Shaping a nanobody against Spirosoma thioredoxin

Our target is a thioredoxin from Spirosoma, or possibly one domain of it: MVTKLNYSKERKQEVLLPVLLCFMPVDAHQHLMVNNLMEQLQPKITGRIQVLKIEEIVHPGVAQSFSVNQLPCFVLVWQGIELWRQVGFPTGNLLELLEDCLAKTN

Our starting binder is a nanobody of 117 residues: QVQLQESGGGLVQAGGSLRLSCAASGSIDGMFFAGWYRQAPGKQRELVAVIIGDFTNYADSVKGRFTISRDNAKNTVYLQMDSLRPEDTAVYYCNAIPEDNLGGPYWGQGTQVTVSS

Here is the predicted structure of the unmutated complex.
Amino acid sequence: MVTKLNYSKERKQEVLLPVLLCFMPVDAHQHLMVNNLMEQLQPKITGRIQVLKIEEIVHPGVAQSFSVNQLPCFVLVWQGIELWRQVGFPTGNLLELLEDCLAKTN
Amino acid sequence: QVQLQESGGGLVQAGGSLRLSCAASGSIDGMFFAGWYRQAPGKQRELVAVIIGDFTNYADSVKGRFTISRDNAKNTVYLQMDSLRPEDTAVYYCNAIPEDNLGGPYWGQGTQVTVSS
């Protein structure tokens, strides 16, 4: 159970998890590649970072509202703030990038 | 299952305010993603605002005038619309995705907002 909705009734800021927004590509091959990347990442971030995949068919206009012009794109948000983004496939260790970013955000 | 019902629409003069509500019924354990869309006659449906966890984002056309918020205890998402303009006239739809990201998106049936000059 994610702790987000069960205690966030306008109070103390009991902290919600950071969210990694994954703006999915339309191309089927690239879509599979991003899914595979996320499946490898998921066990290492369970309980620490929540992943939300954004597909244009399912969530029309959301990518545009984040000024995402090229897919895939990865955006980390936490406590109402965008902390980091990566346009295109990650180069290097995505887990380390996310962890470094969150460690610098106190 | 999950059903969404919008309310709060109506007729208002330019410069006025309305607050839309989107209540989820059924057994839903969190609306992790929720959004408001609108569709004017003859136009495509467009995103107005989205809330994801505590993060909110807005279409440029409404930024600074509209506010999306969520009440977890009531399983309801709101759109506070201030400084309304005639071009905000549209049917407003809410959209939500449960926490598990597998169901949906669920859409409401819409509520009409009409802004007179």
């Amino acid at each position: 159970m994610v702790t987000k909705l069960n205690y966030s009734k306008e109070r103390k800021q009991e902290v919600l998890l950071p969210v990694l927004l994954c703006f999915m590509p339309v191309d089927a091959h690239q879509h599979l590649m991003v899914n595979n990347l996320m499946e490898q990442l998921q066990p290492k971030i369970t309980g620490r970072i929540q992943v939300l995949k954004i597909e244009e068919i399912v969530h029309p206009g959301v990518a545009q509202s984040f000024s995402v012009n090229q897919l895939p794109c990865f955006v980390l948000v936490w406590q109402g703030i965008e902390l980091w983004r990566q346009v295109g496939f990650p180069t290097g260790n995505l887990l380390e990038l996310l962890e470094d970013c969150l460690a610098k955000t106190n | 299952q999950v059903q969404l019902q919008e309310s709060g629409g109506g007729l208002v003069q330019a410069g006025g305010s309305l607050r839309l509500s989107c209540a989820a019924s059924g057994s839903i354990d969190g609306m992790f993603f929720a959004g408001w869309y609108r569709q004017a006659p003859g136009k495509q449906r467009e995103l107005v605002a989205v809330i994801i966890g505590d993060f909110t984002n807005y279409a440029d056309s409404v930024k600074g005038r509209f506010t999306i918020s969520r009440d977890n205890a009531k399983n309801t998402v709101y759109l506070q619309m201030d400084s309304l303009r005639p071009e905000d006239t549209a049917v407003y739809y809410c959209n939500a995705i449960p926490e598990d990201n597998l169901g949906g998106p669920y859409w409401g049936q819409g509520t009409q907002v009409t802004v007179s000059s």

The site is a largely hydrophobic patch on the target. Strand residues V19, L21, L52 and V77 contribute to it, along with V62 and F66 from a helix. Around them lie Q50, S65, the loop from V58 to G61, and the turn at Q79 and G80. Both chains are numbered sequentially, so the nanobody's numbers follow no antibody convention.

At the start, the binder's CDR1 sets F32 and F33 on either side of target L52. In CDR2, I52 meets target L21, L52 and F66, while F55 covers the stretch from F66 across to E82. Framework residues Y37 and L47 lie along target P60 to V62, and CDR3 reaches V58 and H59.

Every structure and every effect on binding here is inferred by computation, with nothing observed in an experiment. We compare each variant with the running best, which begins as the starting binder.

If G53->S is introduced in CDR2, the predicted verdict for binding is improvement. The glycine only grazes target L16, and the serine grazes both L16 and V19. That is little new contact, so the explanation is uncertain. A small side chain may fill a little spare room, or giving up glycine's flexibility may steady the loop. We carry S53 forward in the running best.

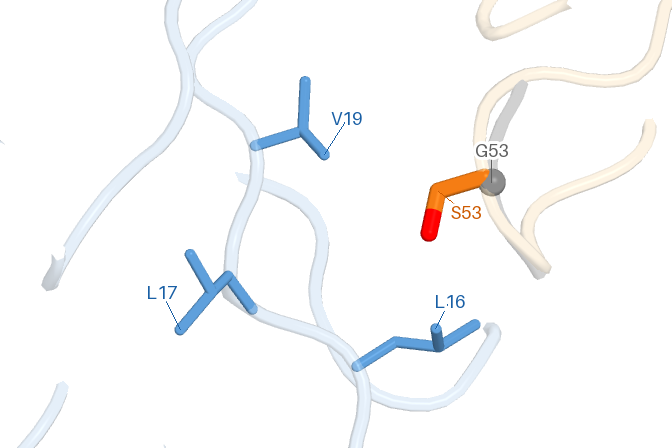
G53->S near target L16, L17 and V19, with the old residue in gray, the new in orange and the target's residues in blue. These views use one predicted model apiece and draw its polar contacts as dashes; only those that persist from model to model count as bonds in the text.

Following I52->L/N101->R, the binder is predicted to bind the target far more weakly. In CDR3, the arginine exchanges a faint contact with target L52 for a hydrogen bond and packing with Q50. In CDR2, however, the leucine keeps only target L21 and loses L52 and F66. I suspect that lost hydrophobic contact, although this pair alone cannot separate the two substitutions. We keep neither.

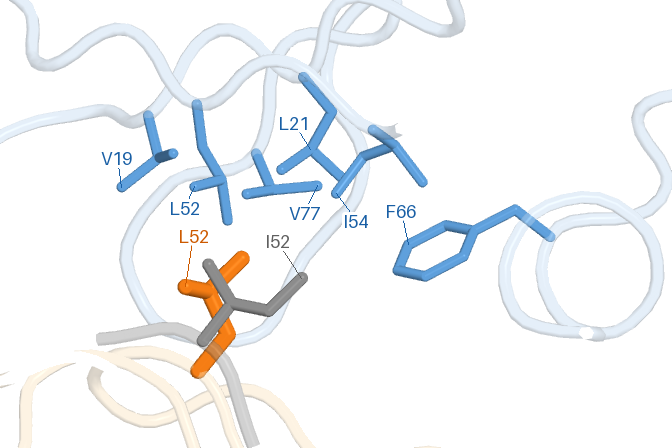
Binder I52->L among target V19, L21, L52, I54, F66 and V77.

With G30->S, the computed outcome is a complex about as stable as before. This CDR1 position makes no lasting contact with the target as either glycine or serine, so the added hydroxyl has no evident partner there. The running best stays as it is.

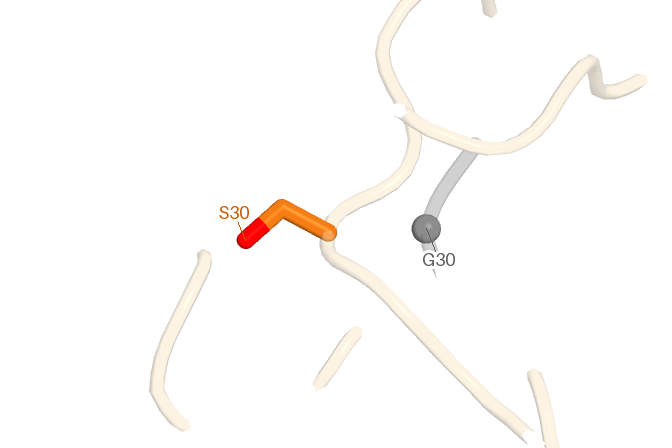
G30->S, with no target residue near enough to show.

F55->M/N57->K, within CDR2, favors binding in the model. The methionine reaches the same target residues as the phenylalanine: F66, V77, G80, I81 and E82. The lysine gives up the asparagine's hydrogen bond to the backbone of target S65, but lies against both S65 and F66. A flexible methionine may follow this surface better than a rigid ring, and lysine's long carbon chain can pack against an aromatic neighbor. We cannot assign the gain to either one, and both enter the running best.

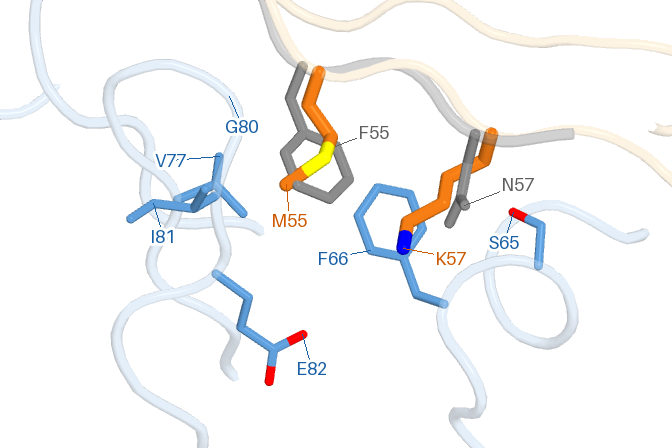
F55->M/N57->K beside target S65, F66, V77, G80, I81 and E82.

For the V50->I variant, we'd expect binding to be weaker than the running best's. The valine, in CDR2, just brushes target S65, whereas the larger isoleucine presses against V62. Elsewhere, binder D54 loses its contact with target L16 and its hydrogen bond to the backbone of G80, and binder N95 loses its hydrogen bond to H59. The extra bulk may nudge the binder out of its preferred seating, so we retain the valine.

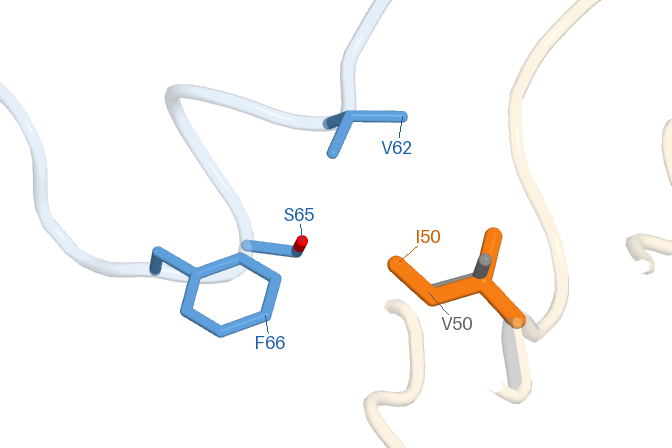
V50->I near target V62, S65 and F66, with the old binder overlaid on the new pose.

The V50->N/D54->L form of the binder is predicted to grip the target less tightly. The asparagine gains a hydrogen bond to target S65. The leucine still touches target L16 and Q79, but lacks the aspartate's hydrogen bond to the G80 backbone. The cost could come from that loss or from putting a polar group where the valine sat. Either way, a new hydrogen bond is not enough, and we drop the pair.

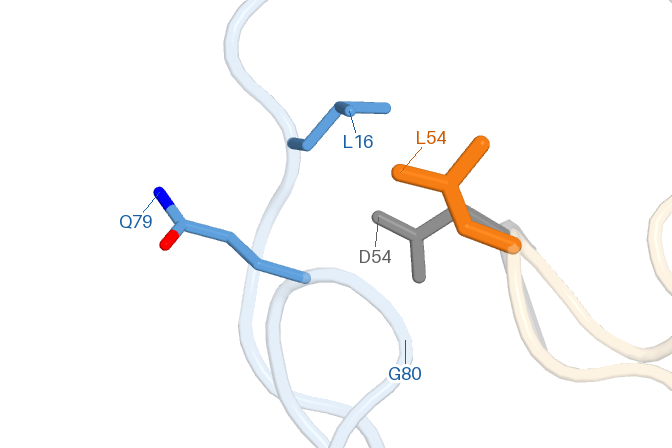
D54->L beside target L16, Q79 and G80.

If I28->D is introduced, the predicted verdict is essentially no change. Replacing a hydrophobic side chain with a charged one is a big chemical step, but neither residue stays in contact with the target from this part of CDR1. We leave I28 in place.

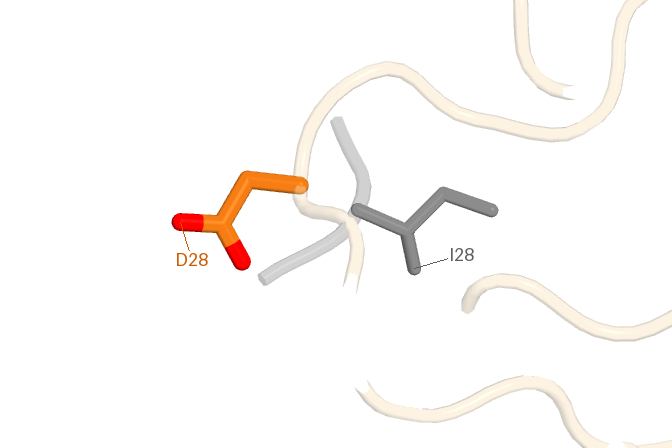
I28->D, with no target residue within drawing distance.

Following F33->R/D54->P, predicted binding is far weaker, and the model cannot place the binder with any confidence. Before the change, F33 rests against target L52, H59 and V62, while D54 touches L16 and Q79 and bonds to the backbone of G80. Arginine would bring a charge into a mostly nonpolar spot, and proline could distort CDR2. Either might be responsible, and neither is kept.

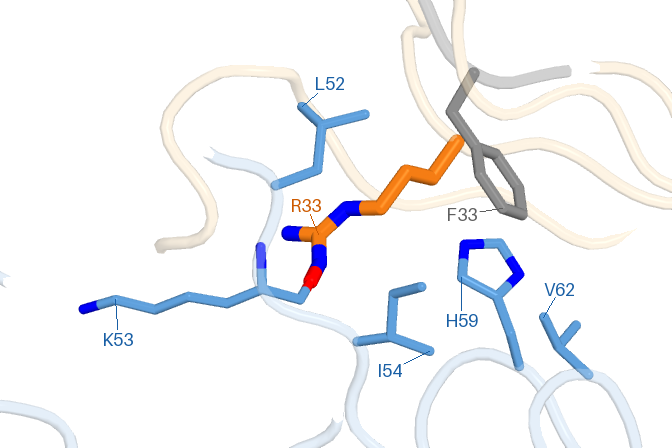
F33->R with target L52, K53, I54, H59 and V62.

The computed outcome of I52->L on its own is a greatly destabilized complex. The leucine touches target L21 and L52 but no longer reaches F66, and nearby binder D54 loses its hold on target L16, Q79 and G80. So this substitution is enough for a large loss without any change at position 101. Leucine and isoleucine have the same atoms but branch at different carbons, which suggests that this pocket is selective for shape as well as hydrophobicity. I52 stays.

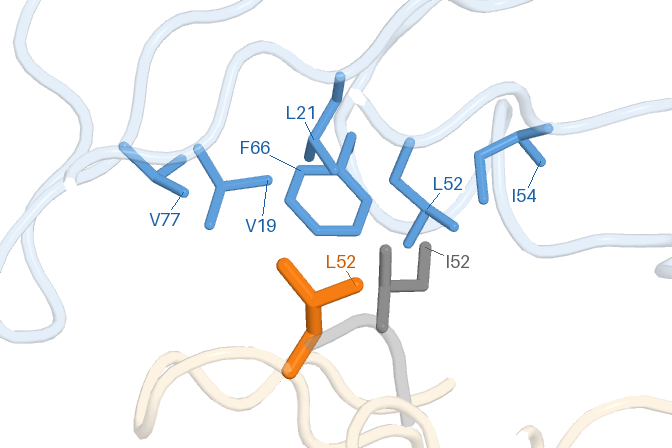
The single substitution I52->L in the binder, surrounded by target V19, L21, L52, I54, F66 and V77.

V50->P, at the binding surface, disfavors binding in the prediction. Like valine, the proline makes only glancing contact with target S65. The losses are at target H59, which parts from both N95 and P105 of the binder's CDR3. Proline removes a backbone hydrogen-bond donor and may disturb the local fold. Taken with the isoleucine and asparagine variants, this suggests that V50 matters more for supporting the binding surface than for its own contact, and it remains.

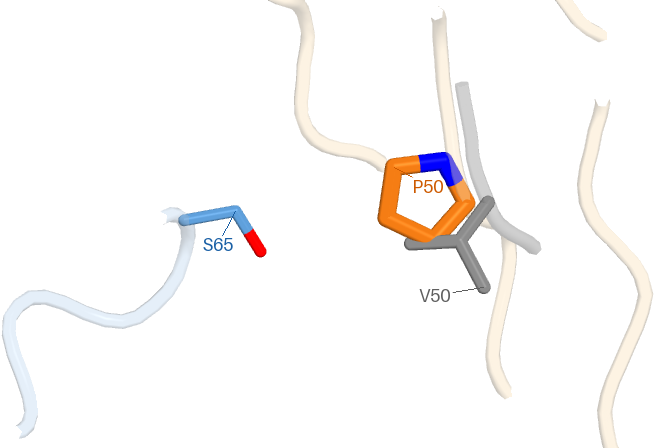
V50->P next to target S65.

For the F32->R variant, we'd expect binding on par with the running best's. The phenylalanine's packing with target V19, Q50 and L52 gives way to a hydrogen bond from the arginine to the backbone of V51. Binder F33 gains target I54, binder I97 gains target L52, and binder S53 forms a backbone-to-backbone hydrogen bond with G80, while binder D54 loses L16, Q79 and G80. These gains and losses appear to cancel. The ring is evidently dispensable in the model, but the running best is unchanged.

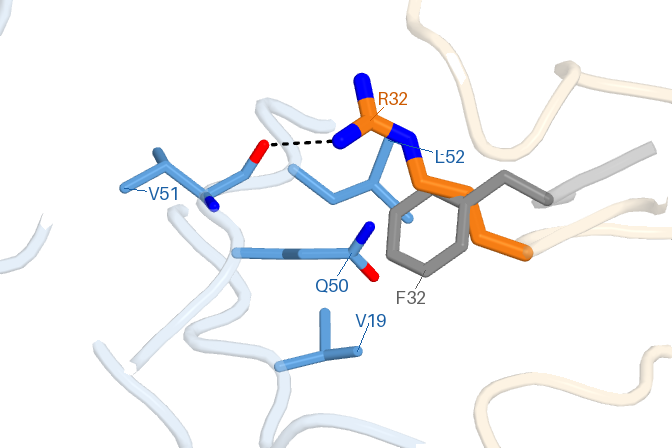
F32->R beside target V19, Q50, V51 and L52.

The F33->M form is expected to grip the target about as tightly as the running best. The methionine meets target L52, H59 and V62, just as the phenylalanine does, so a sizeable nonpolar side chain seems sufficient here. The hydrogen bond from binder N95 to target H59 disappears at no clear cost, which cautions us against blaming that bond alone for the results at position 50. We stay with F33.

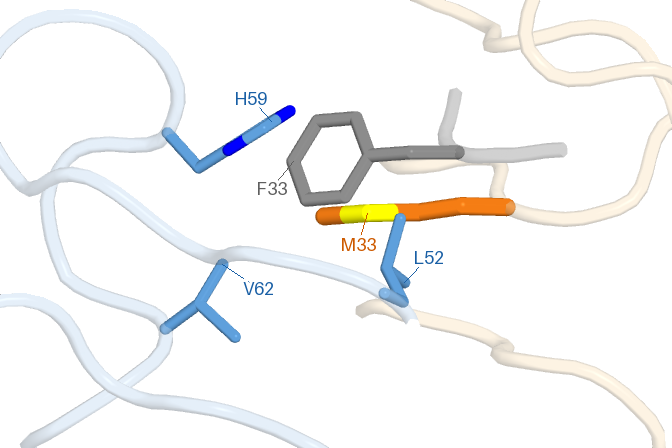
F33->M against target L52, H59 and V62.

If I52->G/S53->Y is introduced, the predicted verdict is severe impairment, with no reliable binding pose. Glycine removes the side chain that sits against target L21, L52 and F66. Tyrosine puts a large ring where serine only skims L16 and V19. A cavity next to a possible clash is a plausible explanation, though we cannot apportion the damage. Both substitutions are discarded.

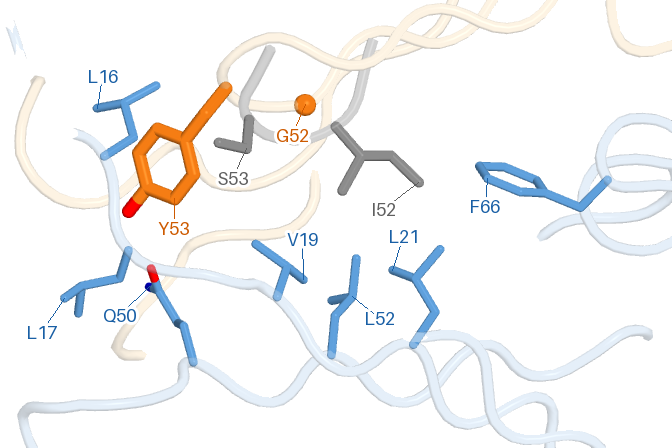
I52->G/S53->Y overlaid on the earlier design's pose, with target L16, L17, V19, L21, Q50, L52 and F66.

Following M55->Q/E99->S, the binder is modelled as binding more weakly. Position 99, in CDR3, keeps its hydrogen bond to target Q50, since that bond uses the binder's backbone. The glutamine, though, retains only G80 and loses F66, V77, I81 and E82, and binder D54 again loses its contacts. Glutamine is close to methionine in length but polar, so a poor match to this greasy surface is the likelier cause, although it is not tested alone. We keep neither substitution.

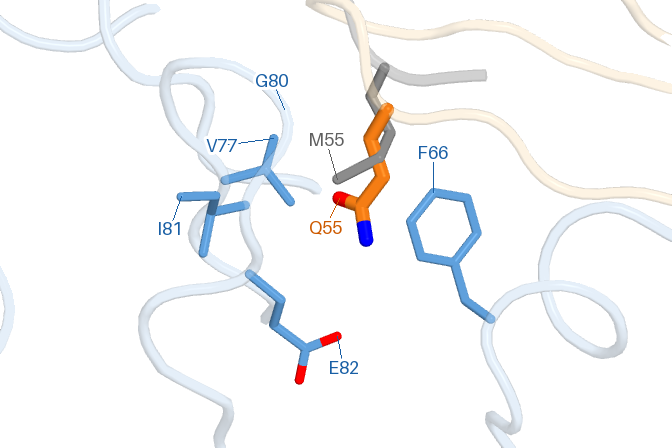
M55->Q with target F66, V77, G80, I81 and E82.

The computed outcome of F32->L is a more stable complex. The leucine touches target V19, Q50 and L52, as the phenylalanine does, but the pose shifts. Binder F33 now reaches target I54, binder Y37 gains a hydrogen bond to the backbone of H59, and binder S53 settles against V19. The smaller nonpolar side chain may let the surrounding residues seat better while preserving the packing that arginine gives up. Binder D54 loses L16, Q79 and G80 here too, so those contacts are not essential to a favorable prediction. L32 joins the running best.

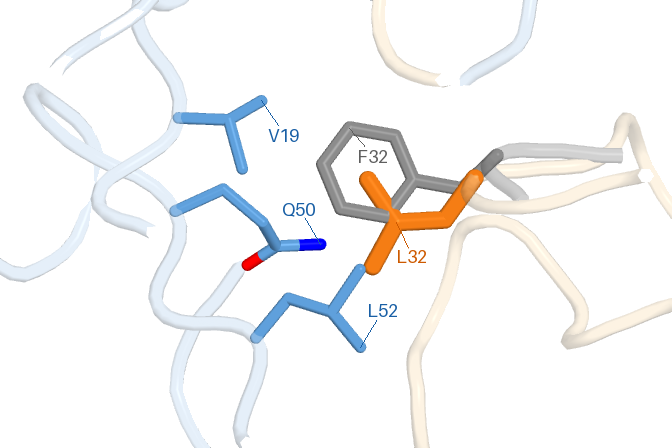
F32->L with target V19, Q50 and L52, the old binder being overlaid on the new pose.

E99->R, within CDR3, has a roughly neutral influence on predicted binding. The charge reverses, yet the hydrogen bond to target Q50 persists, as it does with serine. A contact made through the backbone can be quite indifferent to the side chain. We leave E99 as it is.

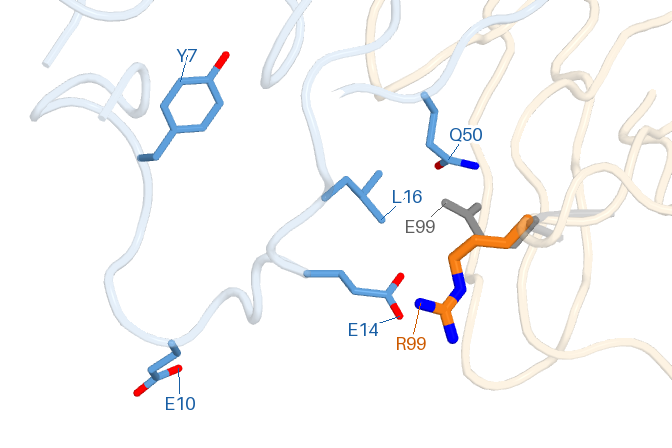
E99->R near target Y7, E10, E14, L16 and Q50.

The best design overall carries F32->L/G53->S/F55->M/N57->K. It is predicted to bind far better than the starting nanobody, and its interface is modelled with confidence. Its sequence is: QVQLQESGGGLVQAGGSLRLSCAASGSIDGMLFAGWYRQAPGKQRELVAVIISDMTKYADSVKGRFTISRDNAKNTVYLQMDSLRPEDTAVYYCNAIPEDNLGGPYWGQGTQVTVSS

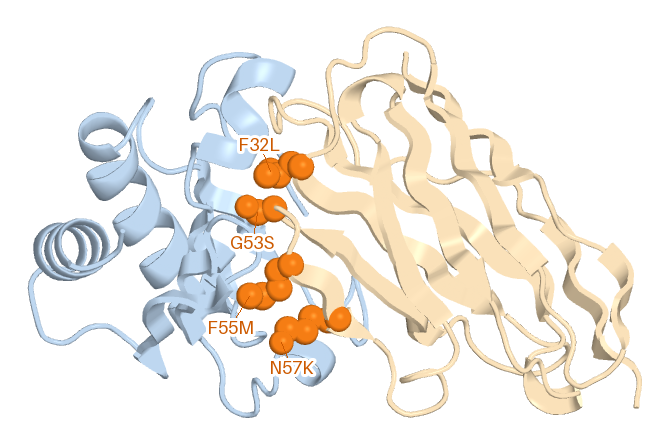
The whole final complex, with the target in pale blue, the binder in pale orange and the side chains that differ from the start as orange spheres.

So what does this target want from a binder? The predictions favor well-fitted hydrophobic side chains at the center. Binder position 52 is best as isoleucine, against target L21, L52 and F66. Position 32 prefers leucine among the residues tried, and position 33 accepts phenylalanine or methionine. Methionine at 55, over target F66 and V77, does well together with lysine at 57. Serine suits position 53, where it touches target V19 and bonds to G80 through its backbone, and valine suits position 50.

Around that center, binder Y37, L47, N95 and P105 hold the target's segment from V58 to V62, while E99 and N101 hydrogen-bond to Q50 and V51. Most of these are never varied alone, so their support comes from the modelled structure. The substitutions tried at 28, 30 and 99 offer no predicted gain.

The predictions argue against replacing I52, even with leucine, and against extra bulk or proline at 50. More tentatively, because these come only in pairs, they disfavor a polar residue at 50 or 55, arginine at 33, leucine or proline at 54, and a large ring at 53. Above all, they favor preserving the fit of the hydrophobic center over adding an isolated hydrogen bond.